Biochemist: The target is a bacterial carrier domain-containing protein: MQDEKQDLELFDKLVGHIGEFVERDVSHLTPRSHLNNSIEGMSSLKMIELLLYLEDCFGVDFEESAMDKLETMQDLEDYIRQTQDAARQQA

The starting binder is a nanobody: EVQLVESGGGLVQPGGSLTLSCAASGFTFSDSAMAWYRQAPGKKRELVAGIGDGGETLYMDSVKGRFTISRDNAKNSVYLQMNSLRAEDTAVYYCARFHIDSEPGGLLFHWGQGTLVTVSS

Structure prediction before any mutation:
């Protein structure tokens, strides 16, 4: 229950920040949603802007080597979690 | 293979101007968004300006009104005109390519090797 609640909290925060950025309802997003086609009106430039927004929101960096591996919402959440966990371990 | 080659960096005094250029090859330039990022010593790389395949532009607030991004699809090139330069603009500037692929594999992102801009009296 504790782990499941923490997973839902991170995913919900991610969806919330995306909704704030695009200024519309994105509650339809699920972990299986594909980043390239699940958000209406998302151009390549807008996606760059979104990823930078999320870096600020979560205190992470999207490195070049990770960008090619981001296909789904789950991939994005996993990357954020891994980066946040690594920072915590270095504390 | 994708290649992005920046040029035009150098030493300039505060208030001065520089034009950065980026020559691109190895992909369909006209279908990609292009951007300039910069990284100062000890800091994260940050977006400076972007330009979409449709010509739409994006600027960070600290450079808006001072920097202008443009593209020339006939020359496979993107430019950054930098005016009213300040010491805080000192950084390595990177040309970047970004493309959303409609197939699985998603997001395609490439960096150049960078060009140094130093703003110092």
């Amino acid at each position: 229950m504790q782990d499941e609640k923490q997973d839902l909290e991170l995913f919900d925060k991610l969806v919330g920040h995306i909704g704030e950025f695009v200024e519309r309802d994105v509650s339809h997003l699920t972990p299986r949603s594909h980043l390239n086609n699940s958000i209406e009106g998302m151009s390549s430039l807008k996606m760059i802007e979104l990823l930078l927004y999320l870096e600020d929101c979560f205190g992470v960096d999207f490195e070049e080597s990770a960008m090619d591996k981001l296909e789904t919402m789950q991939d994005l959440e996993d990357y954020i979690r891994q980066t946040q966990d690594a920072a915590r371990q270095q504390a | 293979e994708v290649q992005l080659v920046e040029s035009g960096g150098g030493l300039v005094q505060p208030g001065g101007s520089l034009t950065l250029s980026c020559a691109a090859s190895g992909f369909t330039f006209s279908d990609s968004a292009m951007a300039w990022y910069r990284q100062a010593p000890g800091k994260k790389r940050e977006l400076v300006a972007g330009i979409g395949d449709g010509g739409e532009t994006l600027y960070m607030d600290s450079v808006k009104g001072r920097f202008t991004i443009s593209r020339d699809n006939a020359k496979n090139s993107v430019y950054l005109q930098m005016n009213s330069l300040r010491a805080e603009d000192t950084a390595v500037y990177y040309c970047a390519r970004f493309h959303i692929d409609s197939e699985p594999g998603g997001l395609l992102f490439h960096w150049g090797q960078g060009t140094l801009v130093t703003v110092s009296s």

Where do they meet?

Structural biologist: Around the target's helical residues Ser44, Met47, Ile48, Glu64, Met67 and Asp68, and loop residues including Asn36, Met42 and Glu71. Numbering is sequential along each chain. The structures and effects I describe are computed predictions, so real binding may differ.

Biochemist: What do Phe98→Val and Gly106→Ala do together in the binder's CDR3?

Structural biologist: They come out ahead in the prediction, and this design becomes the parent sequence. Val98 keeps target Ile48 but releases Ser44 and Met47. Ala106, where glycine has no steady partner, meets target Leu35 and forms a backbone hydrogen bond with Leu70. Either substitution could be responsible.

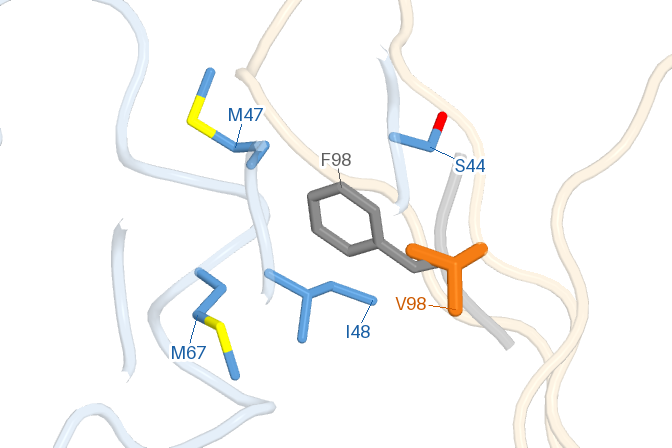
Phe98→Val, old side chain gray and new orange, with target Ser44, Met47, Ile48 and Met67 in blue. In every panel, a dashed line is a polar contact in that particular model; the text goes by what most predictions agree on, which may be fewer bonds.

Biochemist: And Ala106→Lys with Leu107→Thr, in the same loop?

Structural biologist: The pair is predicted to destabilize the complex. Packing against target Leu35, Ser44, Met47 and Met67 disappears at these positions, as do backbone bonds to Asp68 and Leu70. The replacements only graze the surface.

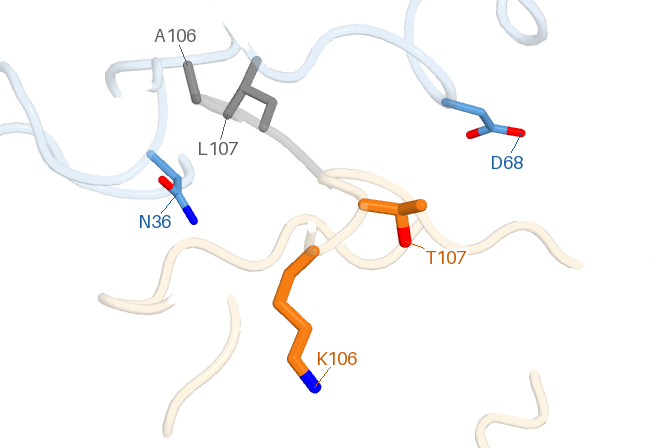
Ala106→Lys and Leu107→Thr near target Asn36 and Asp68, with the old binder overlaid on the new pose.

Biochemist: What about Ala106→Arg alone?

Structural biologist: The prediction is essentially unchanged, so alanine stays. Arginine trades target Leu35 and Leu70 for Asp68 and Glu71, bonding to Asp68's backbone while binder Leu107 stops doing so. Gains and losses may cancel.

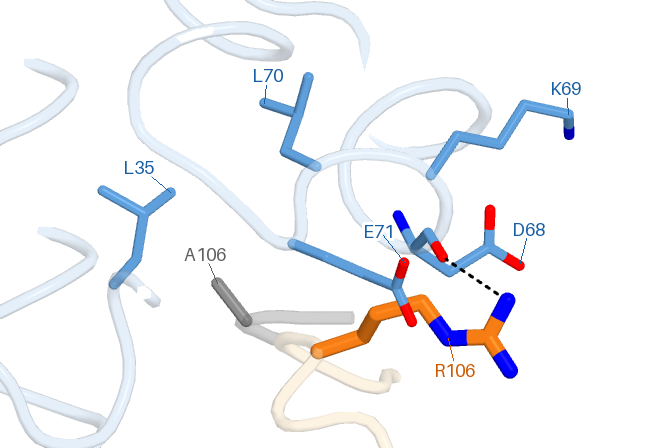
Ala106→Arg with target Leu35, Asp68, Leu70 and Glu71.

Biochemist: How does Ile100→Phe fare in CDR3?

Structural biologist: It is predicted to stabilize the complex and joins the parent sequence. Phenylalanine retains target Asn36, Ser43 and Ser44 and adds Leu35 and Met47. The ring's broader nonpolar surface probably outweighs the backbone hydrogen bonds lost here and nearby.

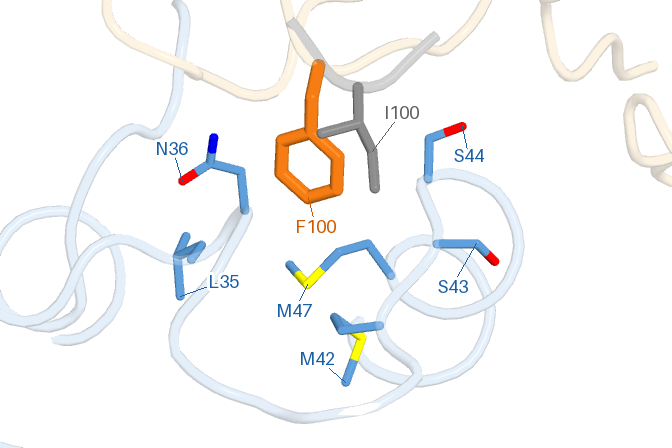
Ile100→Phe with target Leu35, Asn36, Ser44 and Met47.

Biochemist: And Pro104→His, further along CDR3?

Structural biologist: It comes out level and is not kept. Proline rests against target Glu71, which histidine hardly reaches. Binder Leu107 regains its backbone bond to target Asp68, perhaps compensating.

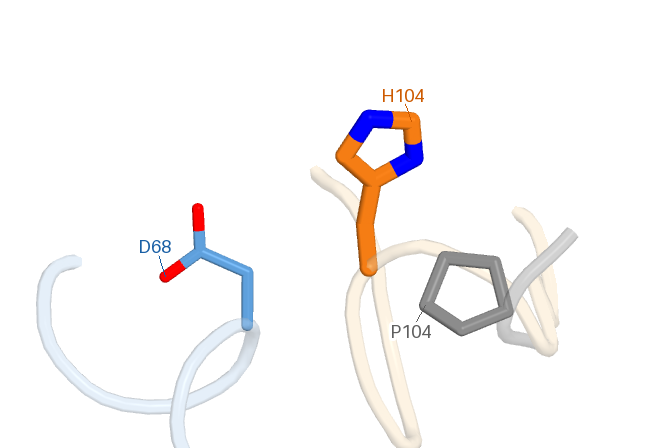
Pro104→His near target Asp68, with the old binder overlaid on the new pose.

Biochemist: What happens with Val98→Gln?

Structural biologist: That design falls behind in the prediction. The backbone bond to target Ser44 survives, but position 98 no longer packs against Ile48. A polar amide is probably a poorer neighbor for that hydrophobic target residue.

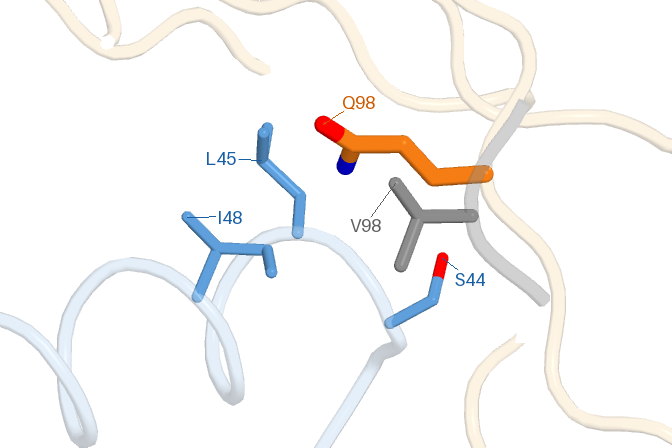
Val98→Gln with target Ser44, Leu45 and Ile48.

Biochemist: And Pro104→Thr?

Structural biologist: Threonine comes out ahead in the prediction and is carried forward. Both residues lie against target Glu71, and binder Phe100 loses target Leu35, so the contacts don't explain the gain.

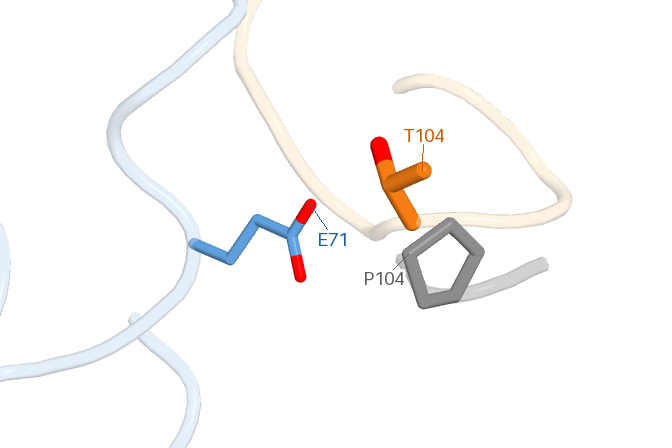
Pro104→Thr beside target Glu71.

Biochemist: What does Ile51→Leu do in CDR2?

Structural biologist: Predicted stability is about the same, and isoleucine stays. Either isomer only brushes target Leu45, though binder Phe109 picks up target Ile48.

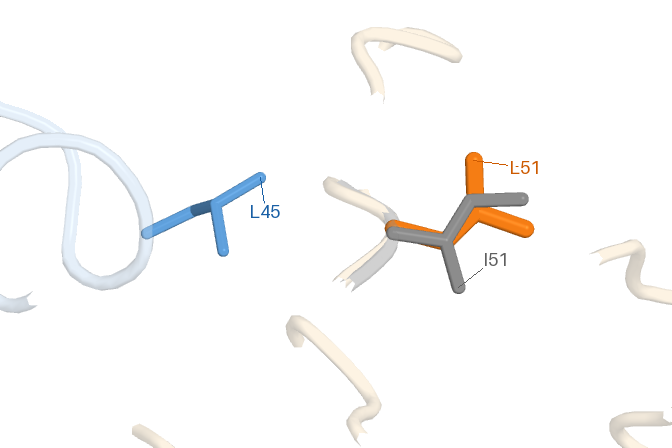
Ile51→Leu near target Leu45.

Biochemist: Back in CDR3, what about Gly105→Pro?

Structural biologist: It is predicted to destabilize the complex. Glycine skims target Asn36, whereas proline settles against Glu71. Backbone bonds rearrange, and binder Phe100 exchanges target Met42 and Ser43 for Leu35. Proline's rigidity may distort the loop.

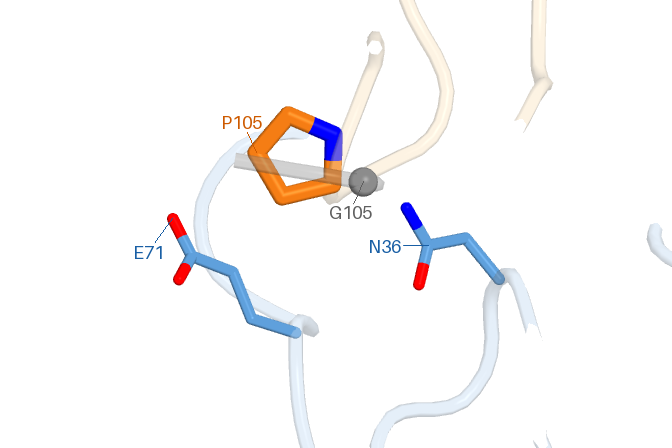
Gly105→Pro with target Asn36 and Glu71.

Biochemist: And Ala106→His?

Structural biologist: This comes out behind in the prediction. In the current parent sequence, alanine rests on target Asp68. Histidine adds a hydrogen bond to that residue's backbone and reaches Glu71, but binder Thr104, Phe100 and Tyr37 lose target Glu71, Met42 and Glu64, respectively.

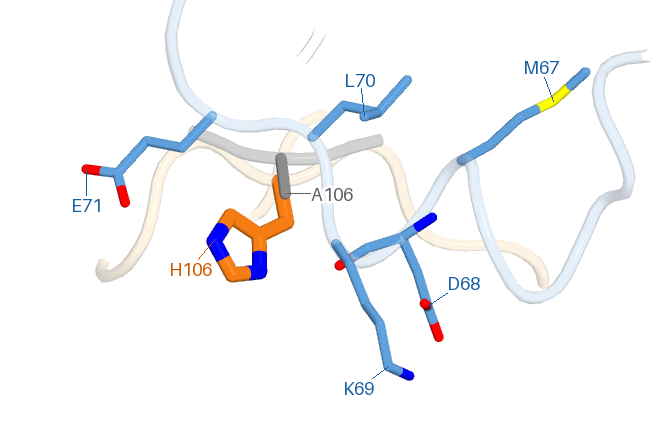
Ala106→His with target Met67, Asp68 and Glu71.

Biochemist: What does the reversion Phe100→Ile do?

Structural biologist: It is predicted to destabilize the complex. Isoleucine holds target Asn36, Ser43 and Ser44 but misses Met42 and Met47. Aromatic rings pack well against methionine, which may explain the preference.

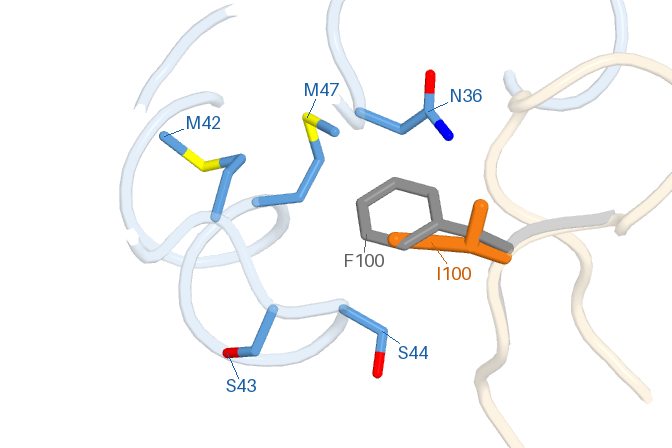
Phe100→Ile with target Asn36, Met42, Ser44 and Met47.

Biochemist: How about Ile51→Phe with Thr104→Val?

Structural biologist: The design comes out far behind in the prediction. Position 51 still scarcely meets target Leu45, while valine, lacking threonine's hydroxyl, largely loses Glu71. These modest changes don't explain so large a drop, and neither substitution is isolated.

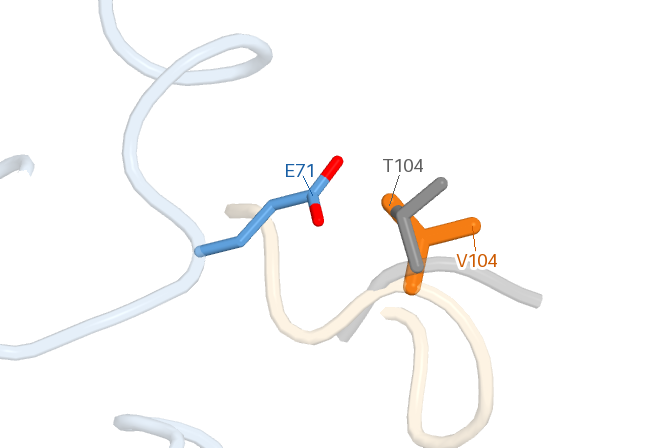
Thr104→Val near target Glu71.

Biochemist: And Ala106→Asn?

Structural biologist: The prediction puts it behind. Like histidine, asparagine bonds to target Asp68's backbone and reaches Glu71, which binder Thr104 loses. The two positions may compete for Glu71; arginine's neutral result comes with proline at 104.

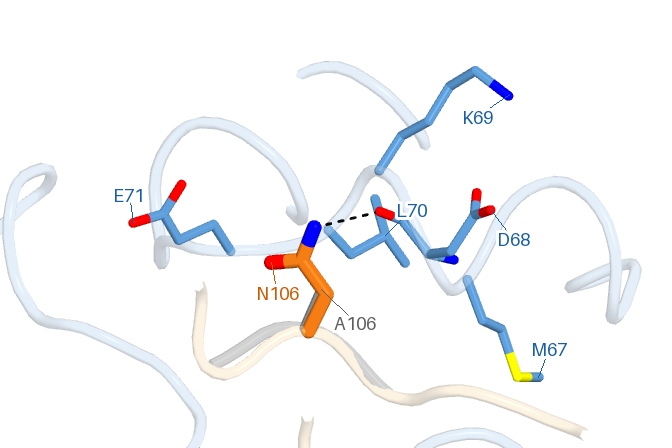
Ala106→Asn with target Met67, Asp68 and Glu71.

Biochemist: What about Phe100→Met with Gly105→His?

Structural biologist: Together they are predicted to destabilize the complex. Histidine gains packing on target His34 and Asn36, plus hydrogen bonds to Asn36 and Asn37. Methionine gives up the ring's packing against target Met42, Ser43 and Ser44, possibly the greater effect.

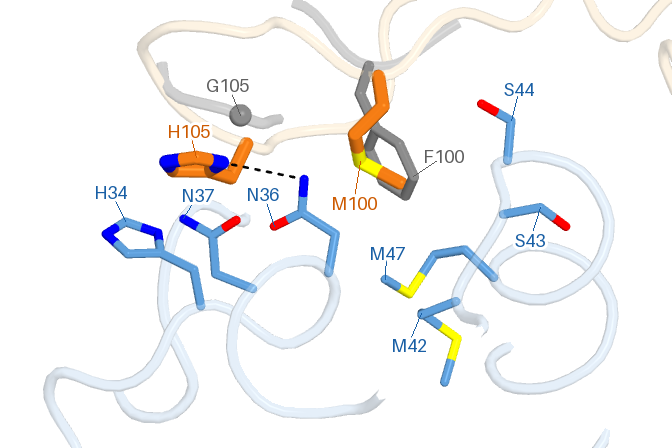
Phe100→Met and Gly105→His with target His34, Asn36, Asn37, Met42 and Met47.

Biochemist: And Leu107→Ala?

Structural biologist: It is predicted to destabilize the complex greatly. Leucine covers target Ser44 and Met47, whereas alanine offers only a backbone bond to Leu70. Binder Thr104 and Ala106 also lose their partners, and framework Lys44 loses its salt bridge to target Asp61, suggesting that leucine's bulk helps seat the binder.

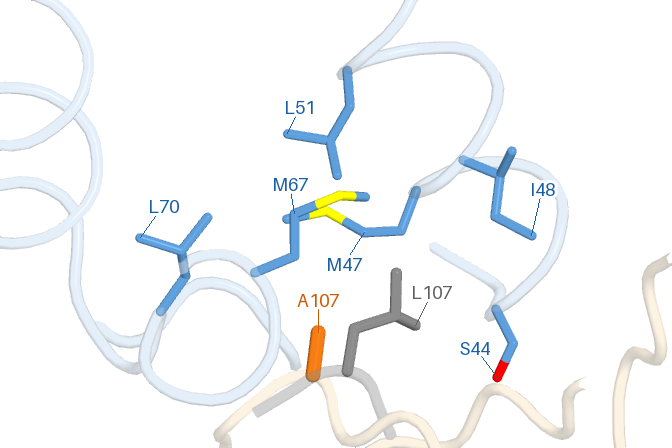
Leu107→Ala with target Ser44, Met47, Met67 and Leu70.

Biochemist: How do Thr104→Ala and Phe109→Tyr fare, both in CDR3?

Structural biologist: They come out behind in the prediction. Position 104 swaps target Glu71 for a backbone bond to Asn36, and the more polar tyrosine keeps target Glu64 but loses Met67. Either loss could outweigh the loop's new backbone bonds.

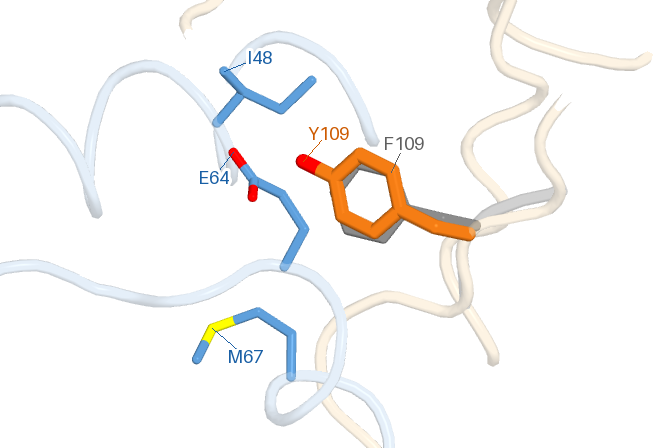
Phe109→Tyr with target Ile48, Glu64 and Met67.

Biochemist: And Phe100→Met alone?

Structural biologist: Methionine is predicted to destabilize the complex. It retains target Asn36, Met42 and Met47 and takes over binder Val98's backbone bond to target Ser44, but stops packing against Ser43 and Ser44. A flexible chain apparently covers this patch less well than a ring.

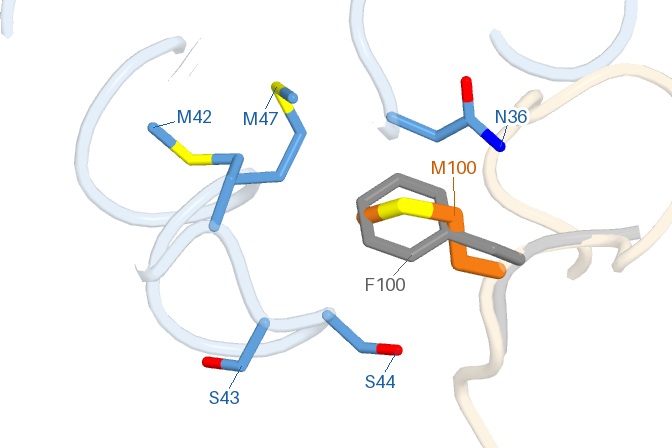
Phe100→Met with target Asn36, Met42, Ser43, Ser44 and Met47.

Biochemist: Which design is best overall?

Structural biologist: The one carrying Phe98→Val, Ile100→Phe, Pro104→Thr and Gly106→Ala. It comes out far ahead of the start in the prediction, with a confidently modelled interface: EVQLVESGGGLVQPGGSLTLSCAASGFTFSDSAMAWYRQAPGKKRELVAGIGDGGETLYMDSVKGRFTISRDNAKNSVYLQMNSLRAEDTAVYYCARVHFDSETGALLFHWGQGTLVTVSS

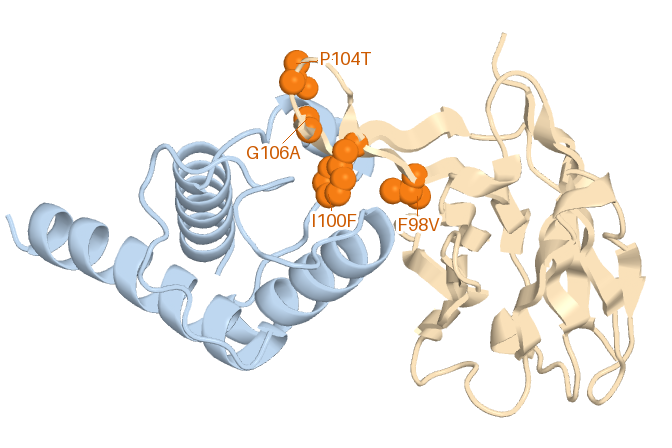
The final complex, target pale blue and binder pale orange, with side chains that differ from the start as orange spheres.

Biochemist: So what does this target want from a binder?

Structural biologist: The predictions favor hydrophobic CDR3 side chains around target Ser44, Met47 and Ile48: an aromatic ring at 100, leucine's bulk at 107 and nonpolar valine at 98. Beside them, they favor Thr104 against target Glu71, glycine at 105 and a small alanine at 106. Binder Phe109 covers target Glu64 and Met67, supported at Glu64 by framework Tyr37 and Trp111. Binder Leu58 meets target Leu45, and binder Lys44 pairs with target Asp61.

The predictions argue against shrinking 107, replacing the ring at 100 with isoleucine or methionine, and placing glutamine at 98, proline at 105, or histidine or asparagine at 106. Designs that gain hydrogen bonds while giving up existing packing tend to come out behind.